Interviewer: The target is bacterial osmotically inducible protein C.

Its sequence is: MRITATVRQESTRRDVAVETDGRRTDLALPAVNGGELLASALATCFVNDLFREAPAHDVTVDAVRVTVEAQFGGRGEPARALSYSVHVESGDDPVRVAALVRATDAVAEVHNTLRPALPVTLTDVRIGSA

The starting nanobody, numbered sequentially rather than by an antibody scheme, is: QVQLVESGGGLVQPGGSLRLSCAASGRGFRDYIINWVRQPPGKGLEWVSGIEGKRGWRTYADSVEGRFTIIRDNDKKMVYLQMTSLKTEDTAVYYCARTTEDDLELKYEGQGTQVTVSS

This is the structural model for those sequences.
Amino acid sequence: MRITATVRQESTRRDVAVETDGRRTDLALPAVNGGELLASALATCFVNDLFREAPAHDVTVDAVRVTVEAQFGGRGEPARALSYSVHVESGDDPVRVAALVRATDAVAEVHNTLRPALPVTLTDVRIGSA
Amino acid sequence: QVQLVESGGGLVQPGGSLRLSCAASGRGFRDYIINWVRQPPGKGLEWVSGIEGKRGWRTYADSVEGRFTIIRDNDKKMVYLQMTSLKTEDTAVYYCARTTEDDLELKYEGQGTQVTVSS
Repeated sequence: MRITATVRQESTRRDVAVETDGRRTDLALPAVNGGELLASALATCFVNDLFREAPAHDVTVDAVRVTVEAQFGGRGEPARALSYSVHVESGDDPVRVAALVRATDAVAEVHNTLRPALPVTLTDVRIGSA
Repeated sequence: QVQLVESGGGLVQPGGSLRLSCAASGRGFRDYIINWVRQPPGKGLEWVSGIEGKRGWRTYADSVEGRFTIIRDNDKKMVYLQMTSLKTEDTAVYYCARTTEDDLELKYEGQGTQVTVSS
């Protein structure tokens, strides 16, 4: 799978397109900077991976919210760390749901892509019943 | 093999605070996930919170989020449950229980510690 992203800026007008294996999609991304997109990518990856991993843990995920915090330094400096928290709603055993969340962190592709360069840390997990 | 002993329960008024302790003895404490579970009067066991030994990840049930904090000290082989803003619904016998990544069955052998929240 090959992904290409193109951003064209003309004055205040921004056009964003993503191409995956030849299929093109235009994205409506109002006033979002690169750091916001990075945090969003981690959150999106975790949500998708949680649903992917859930069947193997015999868990039905009724709802999930992922919040990512990124802390950047001054001009030109990289993020110093990324942390995230997860809230899962499920009618299944909360011990099993917690195990699913831990397993998902281990296999999250965007998280693992960044971890050679900076910490990406799961800091808080909440589990509610459906 | 780890044995767990709970303490720190008591009688408190609604809105009050209490800290429960779970003292571990034996070997391999760092390999266990330590959980707090509770049994309200006449009801079944309810999972409350868990904390992992390796990465220290903390997990909470929605019913206690924002009011309870689980804390782990691997050097002292202690886990604590700091409870604040207590409600009458928090009245229960509290147990600490162990699980591992490979065995998710809650294992506890202590007598538990009684928490009573009453005006």

Designer: All structures and binding outcomes here are computed predictions, with no measurements behind them.

Interviewer: How would you classify the effect of the binder swaps Trp57→Leu and Arg58→Leu on affinity: enhancing, neutral or detrimental?

Designer: Enhancing, by prediction, so this mutant becomes the baseline. Trp57 lies against the target's Arg102, Asp105 and Leu122, and hydrogen-bonds to the Leu122 backbone. Leu57 gives up that bond and Asp105 but adds contact with the target strand from Thr123 to Val125. Leu58 keeps the backbone hydrogen bond to Val125, adds one to Thr123 and rests on Asp124. Closer strand pairing may explain the gain, though neither swap can be credited alone.

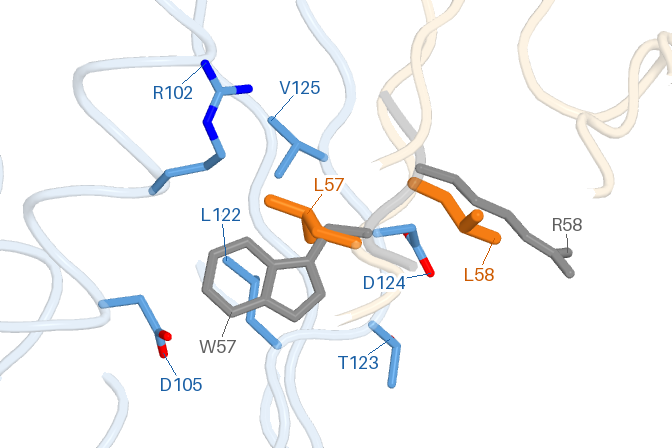
Trp57→Leu and Arg58→Leu, with old side chains gray, new ones orange, and target Arg102, Asp105 and Leu122 through Val125 blue. Dashes in these pictures mark polar contacts in a single prediction; the text follows the consensus of the predictions, so the two can differ.

Interviewer: Do Ile33→Pro and Glu52→Tyr give better affinity than the baseline has?

Designer: No, far poorer predicted affinity. In the baseline, Ile33 grazes target Arg102 and Glu52 forms a salt bridge with it. The mutant has no reliable bound structure, so I can only suggest that losing the charge, or distorting the backbone with proline, is costly.

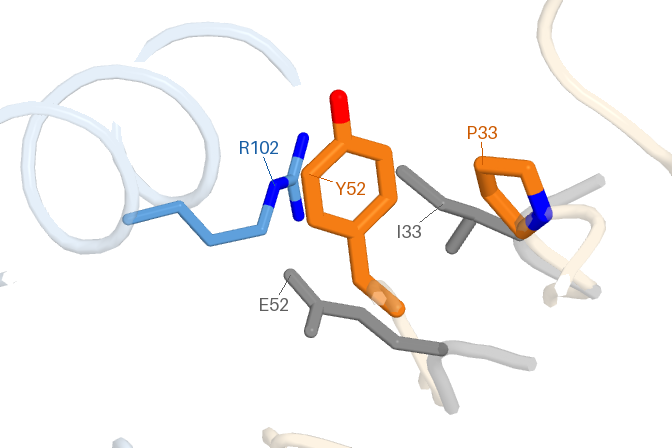
Ile33→Pro and Glu52→Tyr, laid onto the earlier design's pose, with target Arg102.

Interviewer: Is a mutant with Leu57→Val and Thr59→Gln likely to gain or lose affinity?

Designer: Likely to gain, the predictions say, and both swaps carry forward. The smaller Val57 touches only target Leu122. Where Thr59 meets just Val125 on the target, Gln59 also reaches the helix, touching Ala98 and hydrogen-bonding to Arg102. That arginine also gains packing from binder Ile33 and a salt bridge from binder Glu101. The pair may help by letting the binder surround it more fully.

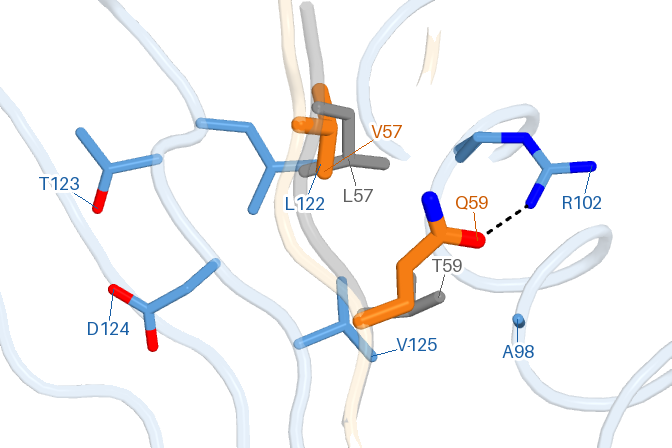
Leu57→Val and Thr59→Gln, with target Ala98, Arg102 and Leu122 through Val125.

Interviewer: Does Leu58→Arg make the binder stickier?

Designer: Yes, it is predicted to be stickier, and it becomes the baseline. The restored arginine keeps leucine's backbone bonds and its contact with target Asp124, and adds a salt bridge to that aspartate, the likely source of the gain. The starting design's Arg58 lacks this bridge, so its value seems to depend on its neighbours.

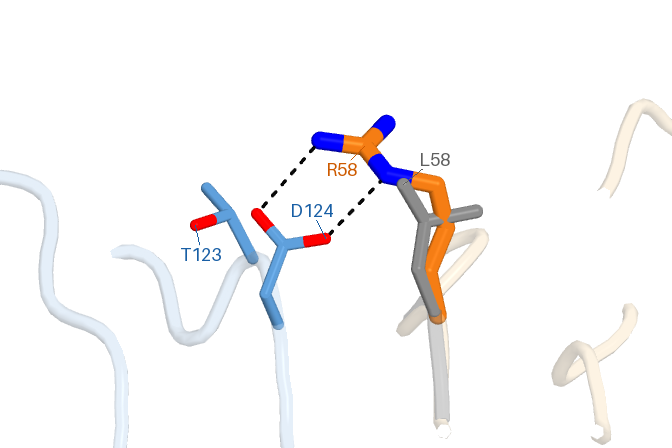
Leu58→Arg, with target Thr123 and Asp124.

Interviewer: Would you call the Arg58→Tyr mutant affinity-enhancing, affinity-reducing or neutral?

Designer: Strongly affinity-reducing, as modelled. Tyrosine cannot replace the salt bridge to target Asp124, and its ring may fit poorly beside the paired strands. That is inference, since this mutant cannot be placed on the target with confidence.

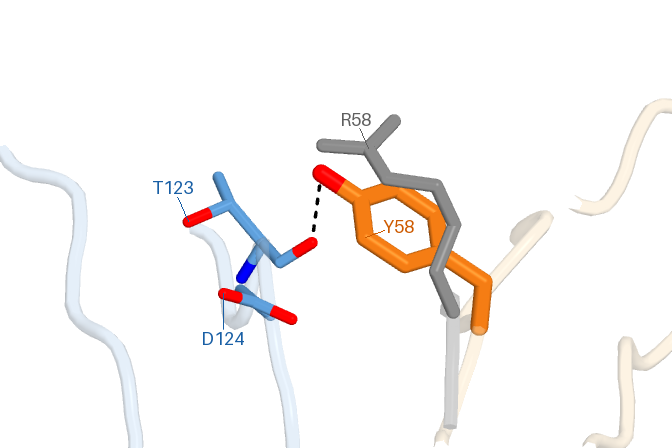
Arg58→Tyr, with target Thr123 and Asp124.

Interviewer: Is combining Arg55→Lys with Glu101→Asp deleterious to binding?

Designer: Yes, it is predicted to be severely deleterious, although both charges are conserved. Lys55 retains the salt bridge to target Asp105, but the shorter Asp101 loses the one to target Arg102. Binder Gln59 also loses its hydrogen bond, while Arg58 and Leu104 lose some packing. Insufficient reach at 101 is plausible, but the swaps are not separated here.

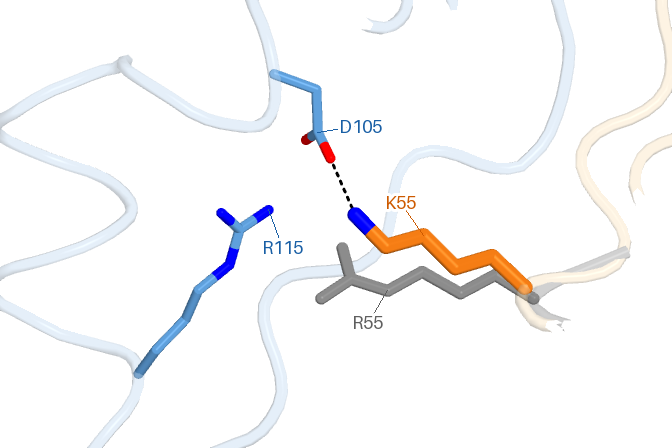
Arg55→Lys, with target Asp105 and Arg115.

Interviewer: Is the effect of Leu106→Ile enhancing, neutral or detrimental?

Designer: Detrimental, by a large computed margin. Both side chains rest against Val95 on the target helix, so the contacts don't explain the drop.

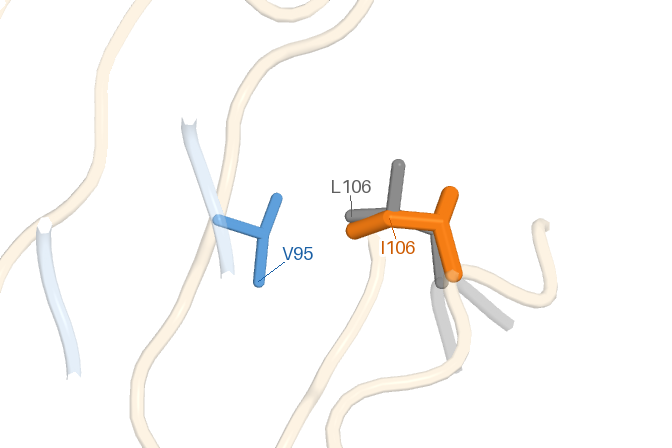
Leu106→Ile, with target Val95.

Interviewer: Does Arg58→Thr improve on the baseline's affinity?

Designer: No, its expected affinity is much poorer. Threonine hydrogen-bonds to target Asp124 and the Thr123 backbone, and stays paired with Val125. However, the salt bridge and the backbone-to-backbone bond with Thr123 are gone. A short, neutral side chain seems a poor substitute beside this aspartate.

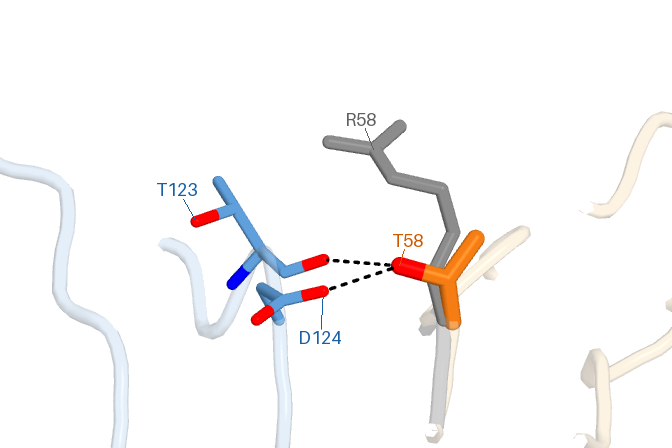
Arg58→Thr, with target Thr123 and Asp124.

Interviewer: Would you expect Gln59→Thr with Asp102→Glu, both on the binder, to gain or lose affinity?

Designer: Likely neither; predicted affinity holds, and the baseline stays. Thr59 still touches target Ala98 and Val125 but loses the hydrogen bond to target Arg102. The binder's own residue 102 makes no lasting contact in either form. This suggests that glutamine's hydrogen bond is dispensable, unless the other swap compensates.

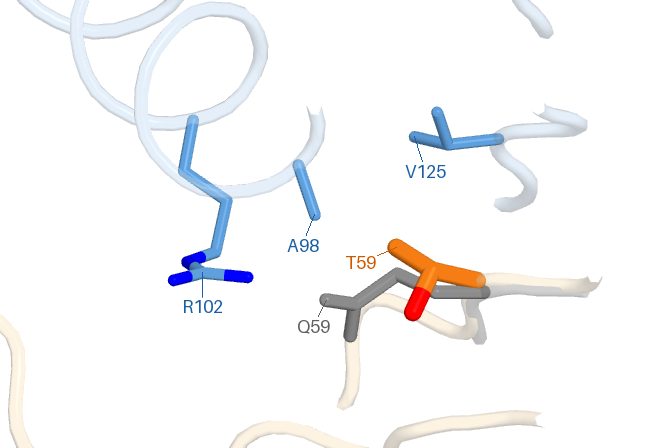
Gln59→Thr, with target Ala98, Arg102 and Val125.

Interviewer: Is the binder stickier with Glu101→Ser?

Designer: No, far less sticky in the prediction. The salt bridge to target Arg102 disappears, and serine finds no steady partner. Binder Arg58 also loses its packing against Asp124, and binder Leu104 its contact with Val95, so the bridge may help seat the wider interface.

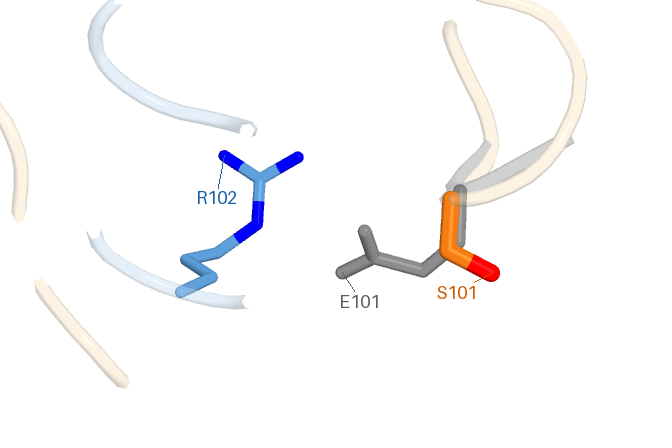
Glu101→Ser, with target Arg102.

Interviewer: How do you classify the Arg58→Lys mutant?

Designer: Affinity-reducing, as computed, though less so than tyrosine or threonine there. Lysine keeps only the backbone bond to target Val125, losing the bond to Thr123 and the bridge to Asp124. Positive charge alone appears insufficient; arginine's longer reach and flat, forked tip probably matter too.

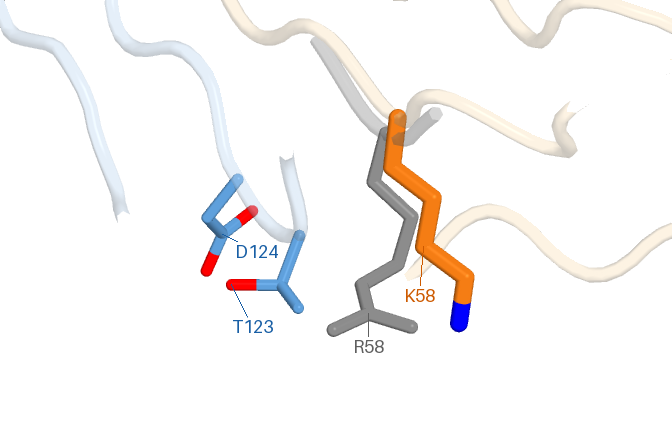
Arg58→Lys, with target Thr123 and Asp124.

Interviewer: Are Ile33→Leu and Leu104→Phe together deleterious?

Designer: Yes, highly deleterious to predicted binding. In the baseline, Ile33 leans on target Arg102, and Leu104 nestles among Val95, Arg96 and Ala99 of the target helix. Phenylalanine may be too bulky there, but with two swaps and no trustworthy bound structure, the cause stays open.

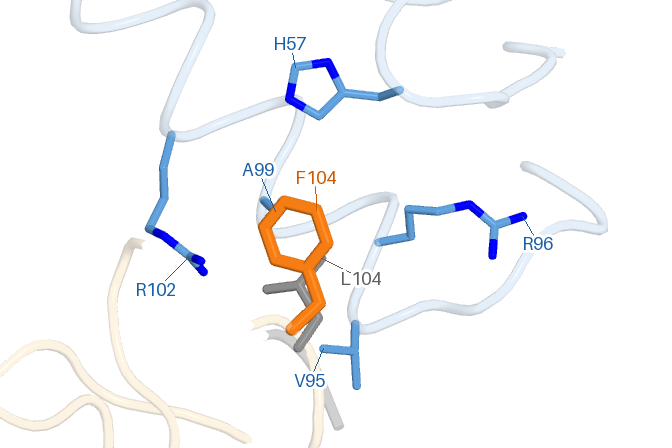
Leu104→Phe, with target His57, Val95, Arg96, Ala99 and Arg102.

Interviewer: What about Ile33→Met with Gln59→Asn: enhancing, neutral or detrimental?

Designer: Detrimental, as modelled. Methionine only brushes target Arg102, where isoleucine packs against it. Asparagine keeps target Val125 but loses Ala98 and the hydrogen bond to Arg102. Both swaps thin the contact with the helix, and either could be responsible.

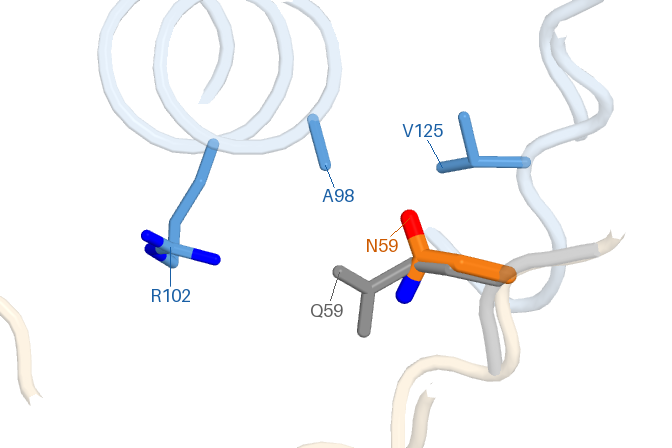
Gln59→Asn, with target Ala98, Arg102 and Val125.

Interviewer: Does Leu104→Ile give better affinity than the baseline?

Designer: No, far poorer computed affinity. Isoleucine retains target Arg96 but loses Val95 and Ala99. It is the same size as leucine but branches closer to the backbone, so this patch appears to select for shape as well as hydrophobicity.

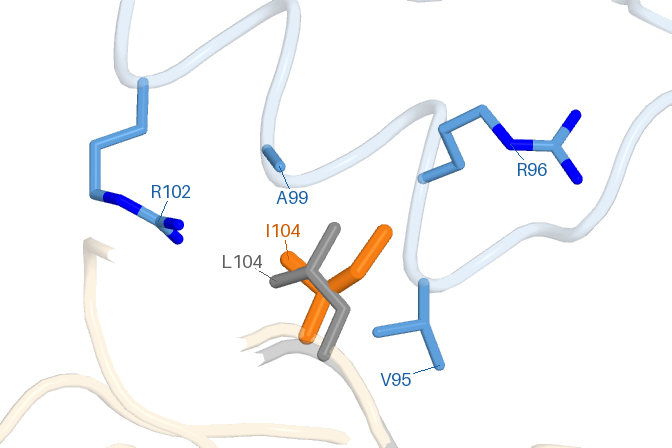
Leu104→Ile, with target Val95, Arg96, Ala99 and Arg102.

Interviewer: Is Glu52→Ser together with Leu104→Ile likely to gain or lose affinity?

Designer: It is predicted to lose a great deal. Glu52 only skims target Arg102 in this baseline, and the mutant's placement is too uncertain to give new contacts. Leu104→Ile does badly alone and could account for the loss; serine shows no sign of rescuing it.

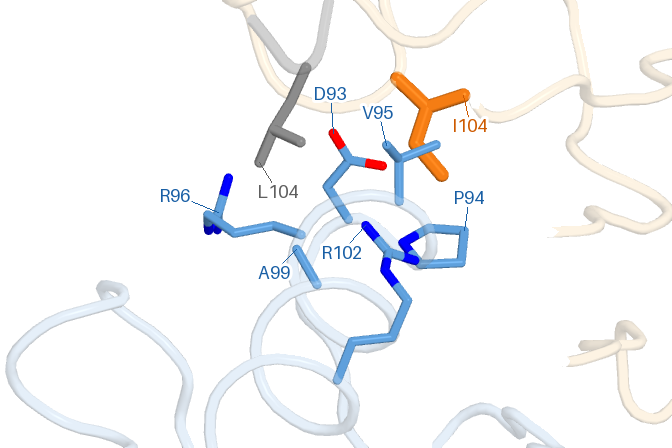
Leu104→Ile, laid onto the earlier design's pose, with target Asp93 through Arg96, Ala99 and Arg102.

Interviewer: Does Glu101→Pro make the binder stickier?

Designer: No, it is expected to be less sticky. Like aspartate and serine, proline loses the salt bridge to target Arg102, which again points to a need for glutamate. The contacts don't explain why its penalty is milder.

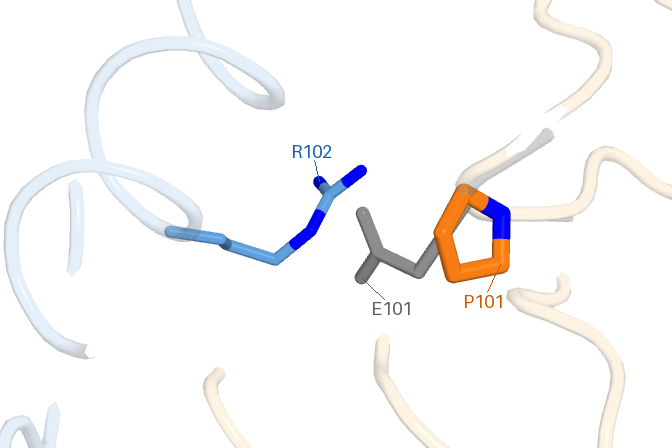
Glu101→Pro, with target Arg102.

Interviewer: Which design comes out best overall?

Designer: The baseline carrying Trp57→Val and Thr59→Gln relative to the start, with Arg58 restored. It is predicted to bind far better than the starting nanobody, and its interface is modelled with confidence.

Its sequence is: QVQLVESGGGLVQPGGSLRLSCAASGRGFRDYIINWVRQPPGKGLEWVSGIEGKRGVRQYADSVEGRFTIIRDNDKKMVYLQMTSLKTEDTAVYYCARTTEDDLELKYEGQGTQVTVSS

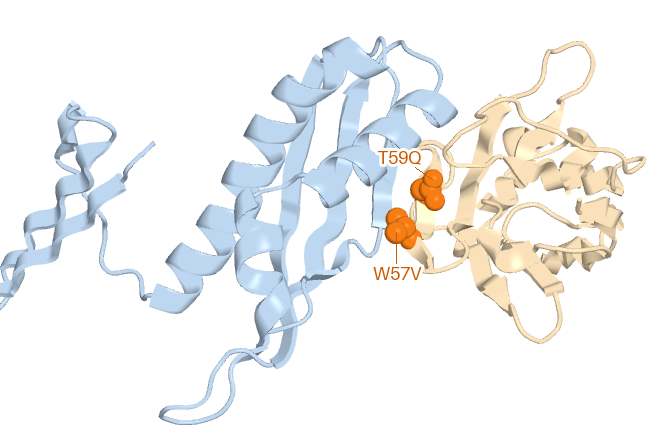
The whole final complex, with the target pale blue, the binder pale orange, and the changed side chains, Val57 and Gln59, as orange spheres.

Interviewer: So what does this target want from a binder?

Designer: The predictions favor a binder that pairs with the target's strand while covering the adjacent helix. Along the strand, binder Arg58, Tyr60 and Asp62 make backbone bonds to target Thr123, Val125 and Ile127. Arginine is preferred at 58, where it bridges to target Asp124. Compact valine at 57 does well alongside glutamine at 59, though threonine at 59 seems tolerated.

On the helix, they favor glutamate at binder 101 to meet target Arg102, and leucines at 104 and 106 around target Val95. Ile33 and Arg55, which meet target Arg102 and Asp105, are sensible to keep, though they change only in paired swaps. Binder Trp47 covers a hydrophobic patch and Asp62 bridges to target Arg126, but alternatives there are untested.

The predictions argue against replacing Arg58, shortening or neutralizing Glu101, and putting isoleucine at 104 or 106. On this surface, even swaps that conserve charge or size can carry a large predicted cost.